The binder covers a patch of strand, helix and loop on a polyketide cyclase from Haemophilus parainfluenzae, where exposed backbone lies beside hydrophobic and charged side chains.

Target sequence: MYSANAEKIYNIITDNQNWQYRTSLDNLEILSRDGENEVWQETTNGITILFKTREKRPFEYYAFDMSSQFFTGEWHATLTPIDEEQTRFEATESLTFPNPFIRVLSYLFMDLEKFMQTYEDELRKKLEKE

The binder is a nanobody, starting as: QVQLQESGGGLVQAGGSLRVSCAASGRISDLGVVAWFRQAPGKEREFLAAMFRSGLEIYGDSVRGRFTISRDYAKNSVDLQLDGLRPEDTAVYYCAANLEPNYNLEDDEIDYWGQGTQVTVSS

Here is the predicted structure of the unmutated complex.
């Protein structure tokens, strides 16, 4: 639950040019942009993940695909207005690993829940400053 | 002291679907991770998918696109939807769980195992 309308949240999370509120990232580089479709990379602690837009439904839904040398994945979020000032933000992340990499997950991504919580915390701080 | 019980196995024709469910003696949403494995006769136990307390889903790539893990709060279960079943999917399907979210899903790192449910896919 966020104290912001869905349009404000959507515009922030889809704006890859203004990513610096995500202070946990070392870098975000937009590789291509074709209308609503973007391909970009995010780097954190020496790990680079490639992202591609999958679907945008303004102010309602945002989805993208992820890939790295260790996994592929997808993410999507639904934004549901509760009232004019509150929005339910529901996100799902699904990752697929080759079998050899499943046994090393604890060494590569040992704080996946912390990573997701950090994303939500940085978004909340951005919304509070606006 | 968590007890896990699988259900939903059975006989199905190739191309068919089944849903297997894992229920826990306590609230299943309190478990750090709930996972599904399978073991066919003469083969090693194989990881299929996991659901973490946070909602993160992890899949092995051998079943990507065919199997879907989900949490059913009303039934207090973690389910695995098995679609596009083939005879080689015939196995005992096991539910497994750890109290803490542990990404190391090796057999000896699992806190609790269910007894398994048989899935048989006929040609």
């Amino acid at each position: 639950m966020y104290s912001a309308n869905a349009e404000k949240i959507y515009n922030i999370i889809t704006d890859n040019q203004n990513w610096q509120y995500r202070t946990s990232l070392d870098n975000l580089e937009i590789l291509s942009r074709d209308g609503e479709n973007e391909v970009w990379q995010e780097t954190t602690n020496g790990i680079t993940i490639l992202f591609k837009t999958r679907e945008k439904r303004p102010f309602e839904y945002y989805a993208f695909d992820m890939s790295s040398q260790f996994f592929t994945g997808e993410w999507h979020a639904t934004l549901t207005p509760i009232d004019e000032e509150q929005t339910r933000f529901e996100a799902t992340e699904s990752l697929t690993f080759p079998n050899p990499f499943i046994r090393v997950l604890s060494y590569l991504f040992m704080d996946l829940e912390k990573f997701m919580q950090t994303y939500e915390d940085e978004l909340r701080k951005k919304l509070e400053k606006e | 002291q968590v007890q896990l019980q699988e259900s939903g196995g059975g006989l199905v024709q190739a191309g068919g679907s089944l849903r297997v469910s894992c229920a826990a003696s306590g609230r299943i949403s309190d478990l750090g991770v709930v996972a599904w494995f399978r073991q066919a006769p003469g083969k090693e136990r194989e990881f299929l998918a996991a659901m973490f307390r946070s909602g993160l889903e992890i899949y092995g790539d051998s079943v990507r696109g065919r199997f879907t893990i989900s949490r059913d709060y009303a039934k207090n279960s973690v389910d695995l939807q098995l679609d596009g079943l083939r005879p080689e999917d015939t196995a005992v399907y096991y539910c497994a769980a750890n109290l803490e979210p542990n990404y190391n899903l090796e057999d000896d790192e699992i806190d609790y195992w269910g007894q398994g449910t048989q899935v048989t896919v006929s040609s």

All structures and binding effects here are computed, not measured. Numbering runs sequentially along each chain, without an antibody scheme. Every change is to the binder, whose variable loops are CDR1, CDR2 and CDR3.

## Round 1

What follows from E to K at position 57, Y to L at 59, N to Q at 104 and E to D at 106?

Prediction: Computed binding goes down sharply from the start. Originally, CDR2 residues E57 and Y59 pair backbones with target strand residues E93, L95 and F97, while binder E106 forms a salt bridge with target R103. The variant cannot be placed reliably, so the cause is unclear.

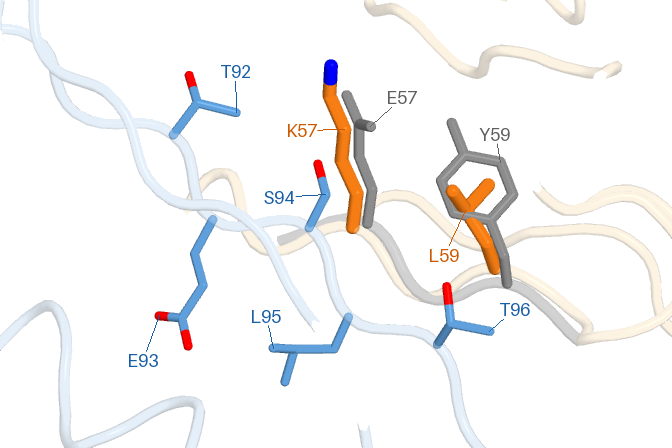
E to K at position 57 and Y to L at 59, old side chains gray and new orange, with target T92 to T96 in blue. Throughout, dashed lines are the polar contacts of just the one model drawn; some don't hold up in repeat predictions, and the text doesn't count them.

## Round 2

How do G to R at position 55 and E to Q at 57 fare?

Prediction: The calculation rates them about level with the start, which stays. Binder R55 only grazes the target strand. Binder Q57 keeps the backbone pairing and the hydrogen bond to target S94, neither of which needs a charge.

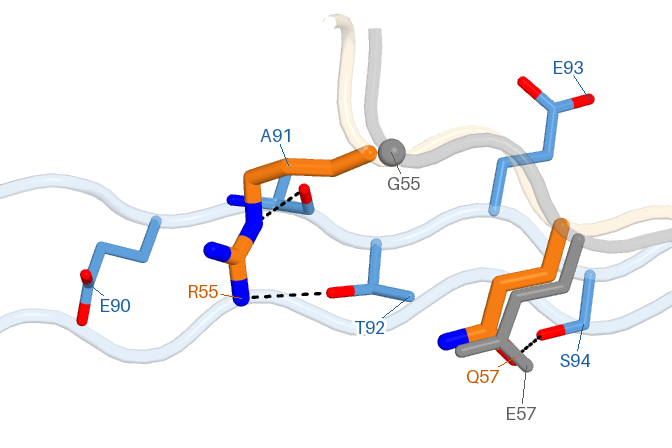
G to R at position 55 and E to Q at 57, with target E90 to S94.

## Round 3

What about R to L at position 53, S to R at 54, L to H at 56 and Y to T at 103?

Prediction: This design is predicted to bind worse. Binder R54 gains a salt bridge to target E120, but H56 loses leucine's packing on target L95 and L112, and the short T103 hardly reaches the target. Lost hydrophobic contact may outweigh the new charge pair.

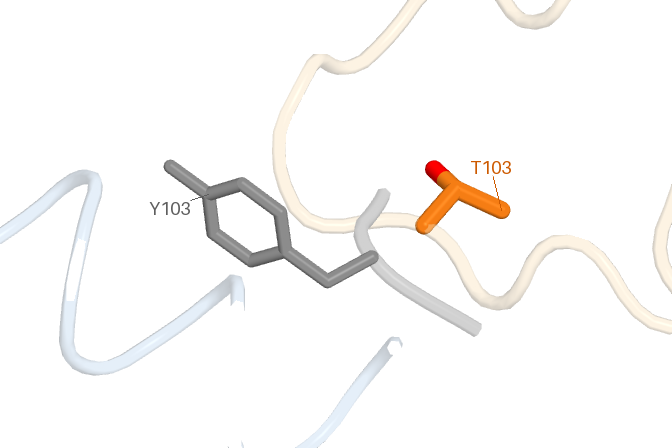
Y to T at position 103, with the old binder laid onto the new pose.

## Round 4

What comes of S to K at position 54, L to K at 56, E to F at 57 and Y to V at 59?

Prediction: The calculation strongly disfavors them, and no dependable binding arrangement emerges. Placing a charge where binder L56 meets the hydrophobic target L95 and L112 is one plausible cost.

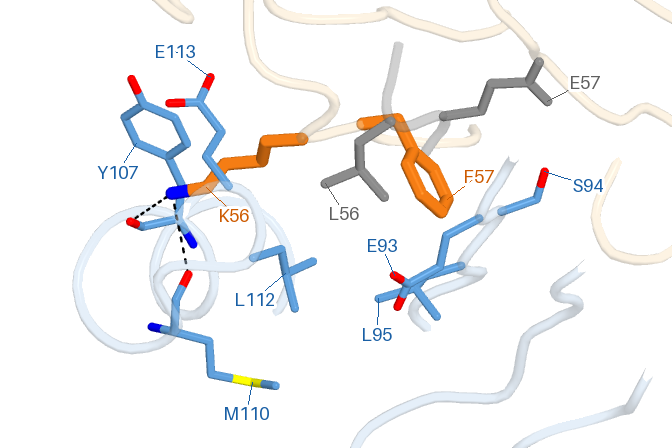
L to K at position 56 and E to F at 57, with target E93 to L95 and L112.

## Round 5

How do G to R at position 55, E to Q at 57, Y to F at 59 and P to S at 101 combine?

Prediction: The predicted effect is positive, and this becomes the current lead. Binder R55 forms a salt bridge with target E90, F59 rests against target T96, and the S101 hydroxyl hydrogen-bonds to target E113. Binder E106 loses its salt bridge. Since the first two changes were neutral in round 2, the gain probably involves F59, S101 or both.

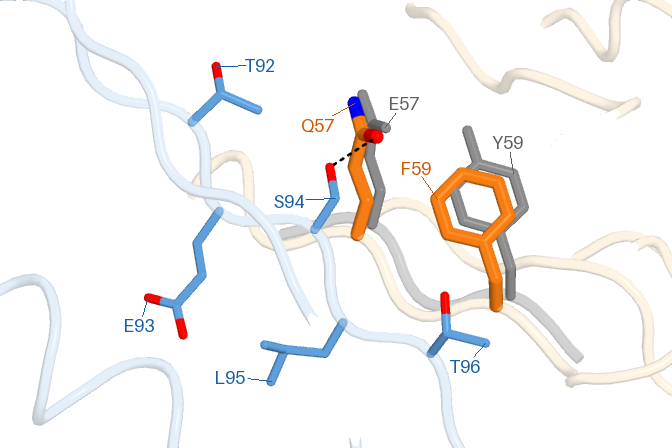
E to Q at position 57 and Y to F at 59, with target T92 to T96.

## Round 6

What happens with Y to Q at position 103 and E to A at 106, both in CDR3?

Prediction: Computed binding goes up, and both changes join the current lead. Binder Q103 retains contact with target L105, S106 and L112, though it drops some of tyrosine's hydrogen bonds, and A106 still meets target R103. Elsewhere, binder R55 gains backbone pairing with target E93. Smaller side chains may let the binder settle along the strand, but neither change is tested alone.

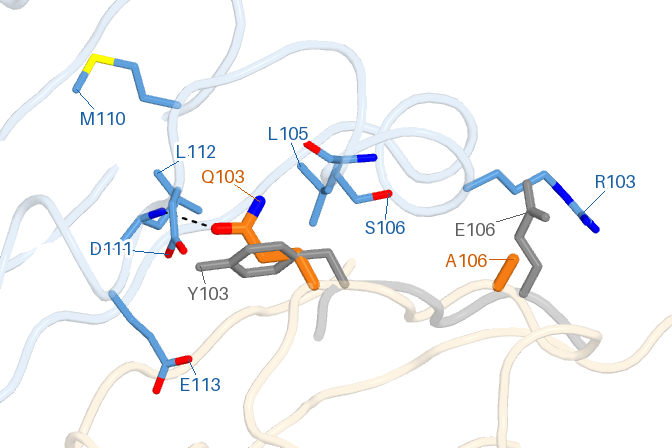
Y to Q at position 103 and E to A at 106, with target R103, L105, S106 and L112.

## Round 7

Where do R to G at position 55, N to P at 102, Q to Y at 103 and A to E at 106 take the design?

Prediction: It is far inferior by the score. Glycine gives up binder R55's hydrogen bonds to target A91, T92 and E93. Binder Y103 shifts toward target F109 and M110, losing the bond to the L112 backbone. Both loops appear less well anchored.

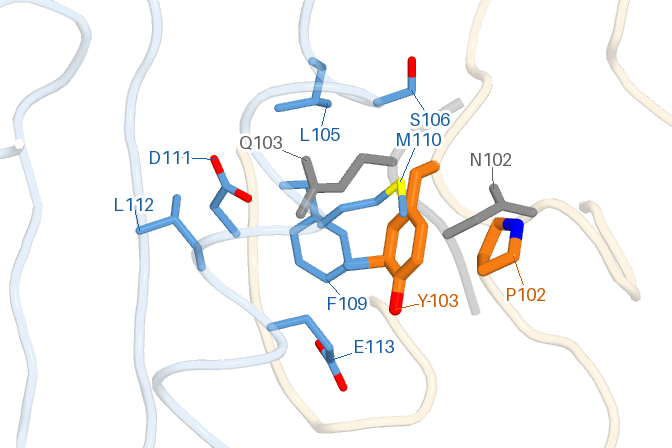
Q to Y at position 103 and N to P at 102, with target L105, S106 and F109 to E113.

## Round 8

What about R to V at position 55, S to T at 101, Q to E at 103 and N to F at 104?

Prediction: Binding is predicted to be much worse, with no trustworthy pose to inspect. Valine lacks arginine's hydrogen-bonding groups, and binder E103 might repel target E113, but these explanations are conjecture.

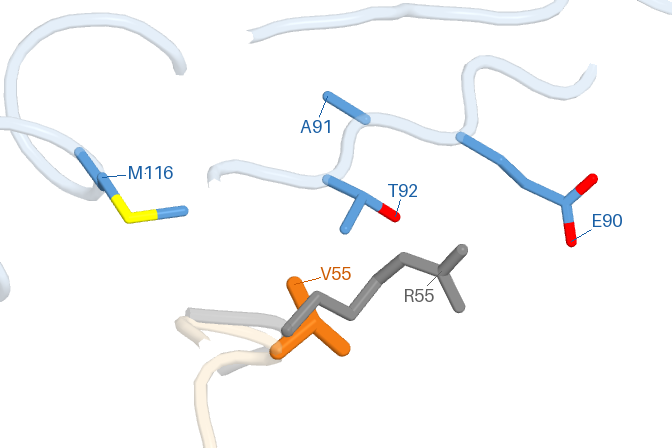
R to V at position 55, with target E90, A91, T92 and M116.

## Round 9

What do F to Y at position 59 and Q to Y at 103 do?

Prediction: The predicted effect is strongly negative. Binder Y59 keeps its backbone pairing but leans on target S94 instead of T96. Binder Y103 loses target L105 and L112, and R55 loses its bonds to target A91 and E93, suggesting that added bulk shifts the wider interface.

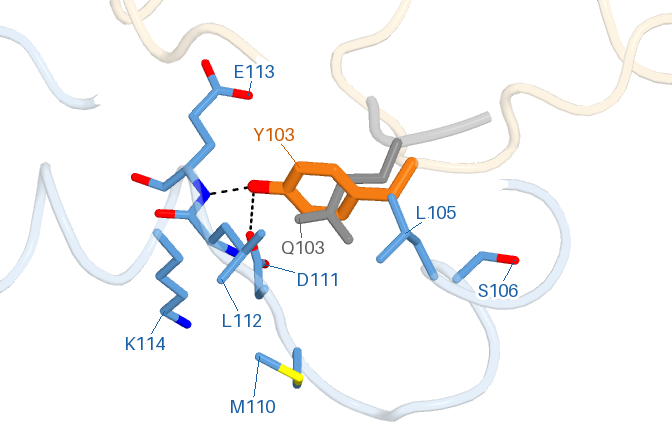
Q to Y at position 103, with target L105, S106 and M110 to K114.

## Round 10

How do R to G at position 55, Q to R at 57, F to Y at 59 and S to E at 101 fare?

Prediction: They are disfavored by the calculation. Binder G55 loses the strand bonds, and R57 loses the hydrogen bond to target S94. Binder E101 brings a negative charge close to target E113, probably turning an attraction into a repulsion.

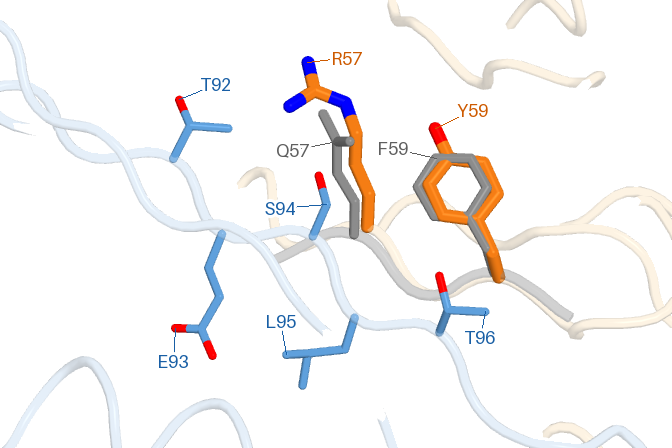
Q to R at position 57 and F to Y at 59, with target T92 to T96.

## Round 11

What follows from L to F at position 56 and A to L at 106?

Prediction: Computed binding goes down. Binder L106 touches target R103 just as alanine does, while F56 loses contact with target L112 and M116. A flat ring may fit between strand and helix less well than branched leucine.

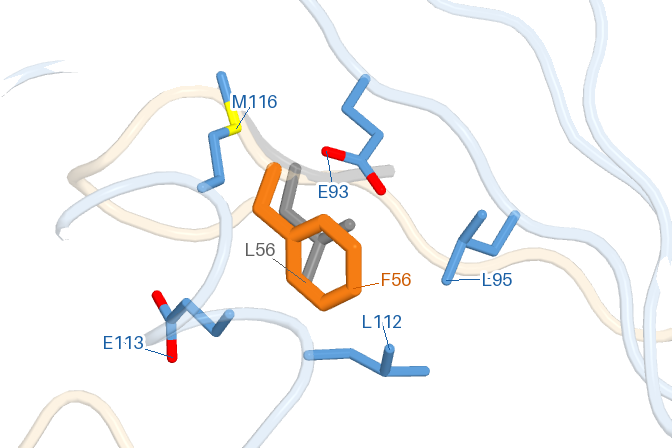
L to F at position 56, with target E93, L95, L112, E113 and M116.

## Round 12

What comes of S to A at position 54, I to H at 58, F to W at 59 and Q to W at 103?

Prediction: The variant is predicted to bind far worse, and its placement is uncertain. Alanine removes the hydroxyl that binder S54 offers target E113, histidine adds polarity beside target F97 and L105, and the tryptophans may crowd the interface. Any could contribute.

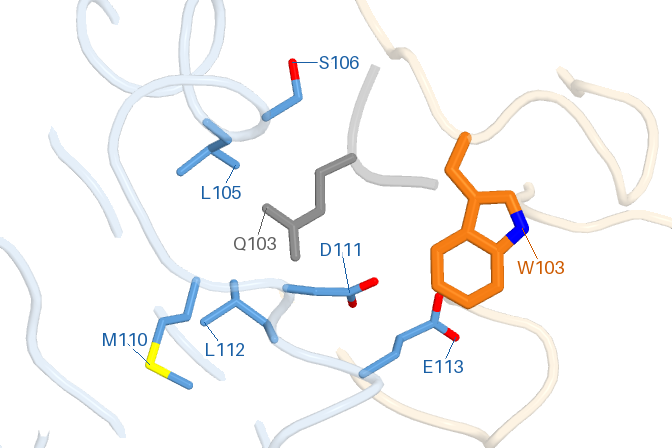
Q to W at position 103, laid onto the earlier design's pose, with target L105, S106 and M110 to E113.

## Round 13

How do R to S at position 55, F to S at 59, S to Y at 101 and N to L at 102 combine?

Prediction: The result is inferior by the score. Binder S55 only brushes the strand, and S59 keeps its backbone bonds but no longer covers target T96. New hydrogen bonds, including binder Y101 to target D111, apparently do not compensate.

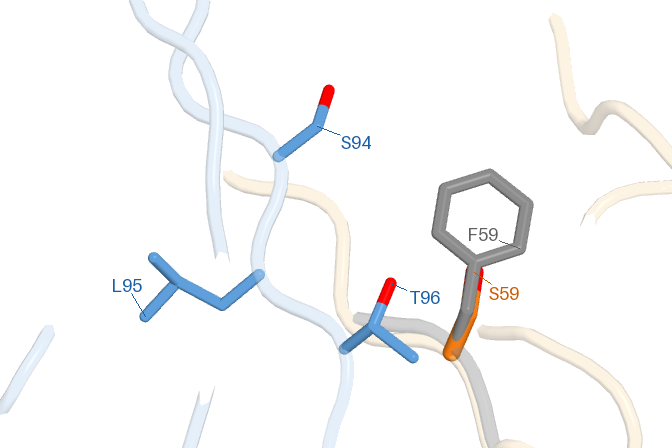
F to S at position 59, with target S94, L95 and T96.

## Round 14

What happens with S to D at position 54 and N to E at 104?

Prediction: Computed binding goes down steeply. Binder D54 loses the hydrogen bond to target E113, and E104 the one to target S106. Binder R55 moves toward target M116 and E120. Repulsion between binder D54 and target E113 could drive this rearrangement.

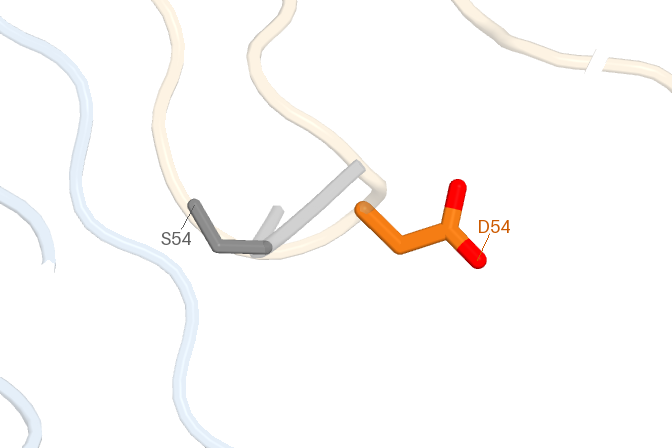
S to D at position 54, with the old binder laid onto the new pose.

## Round 15

What do Q to K at position 57 and Q to Y at 103 do?

Prediction: Their predicted effect is negative. Both side chains still lie against the target, but binder K57 loses the hydrogen bond to target S94, and Y103 the one to target L112. Glutamine's amide seems better matched to these sites.

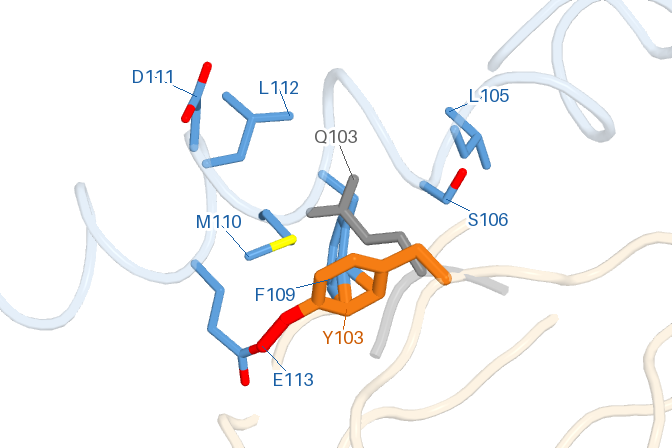
Q to Y at position 103, with target L105, S106 and F109 to E113.

## Round 16

What about V to T at position 34, D to P at 107, E to K at 109 and I to F at 110?

Prediction: The calculation favors this set, and it is carried forward. None of the new residues, T34 in CDR1 or the others in CDR3, touches the target consistently, so contacts do not explain the gain. An effect on loop shape is possible.

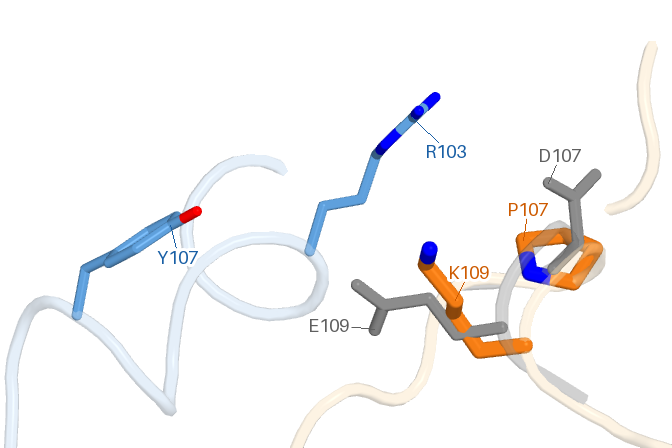
D to P at position 107 and E to K at 109, with target R103 and Y107.

## What this target wants

The best design combines rounds 5, 6 and 16. It is predicted to bind far better than the start, with a confidently modelled interface.

Final sequence: QVQLQESGGGLVQAGGSLRVSCAASGRISDLGVTAWFRQAPGKEREFLAAMFRSRLQIFGDSVRGRFTISRDYAKNSVDLQLDGLRPEDTAVYYCAANLESNQNLAPDKFDYWGQGTQVTVSS

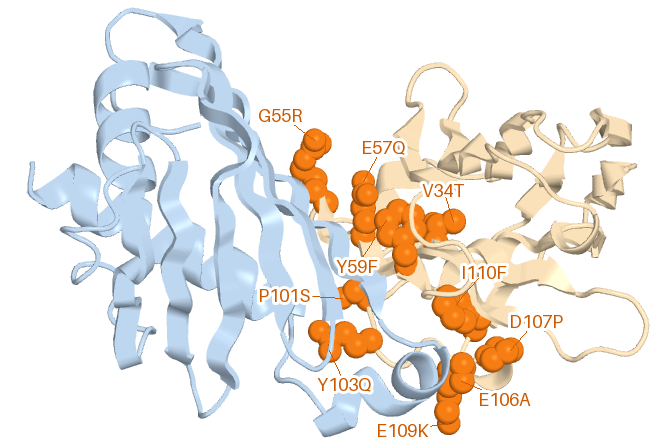
The final complex, target pale blue and binder pale orange, with side chains that differ from the start as orange spheres.

The predictions favor a binder that extends the target's strand, pairing backbones through binder R55, Q57, F59 and framework D61 with target E93, L95 and F97. The preferred side chains are a long hydrogen-bond donor at 55, an amide at 57 and a plain aromatic ring at 59. Branched hydrophobic residues at binder 56 and 58 cover target L95, F97, L105, L112 and M116, while binder F47 and L105 meet target I102.

Near target L112 and E113, the predictions favor neutral polar groups: serines at binder 54 and 101, and glutamine at 103. They argue against acids at those positions, rings at 56 or 103, and short side chains in place of R55. Because the changes come in groups, each single-position preference remains an inference.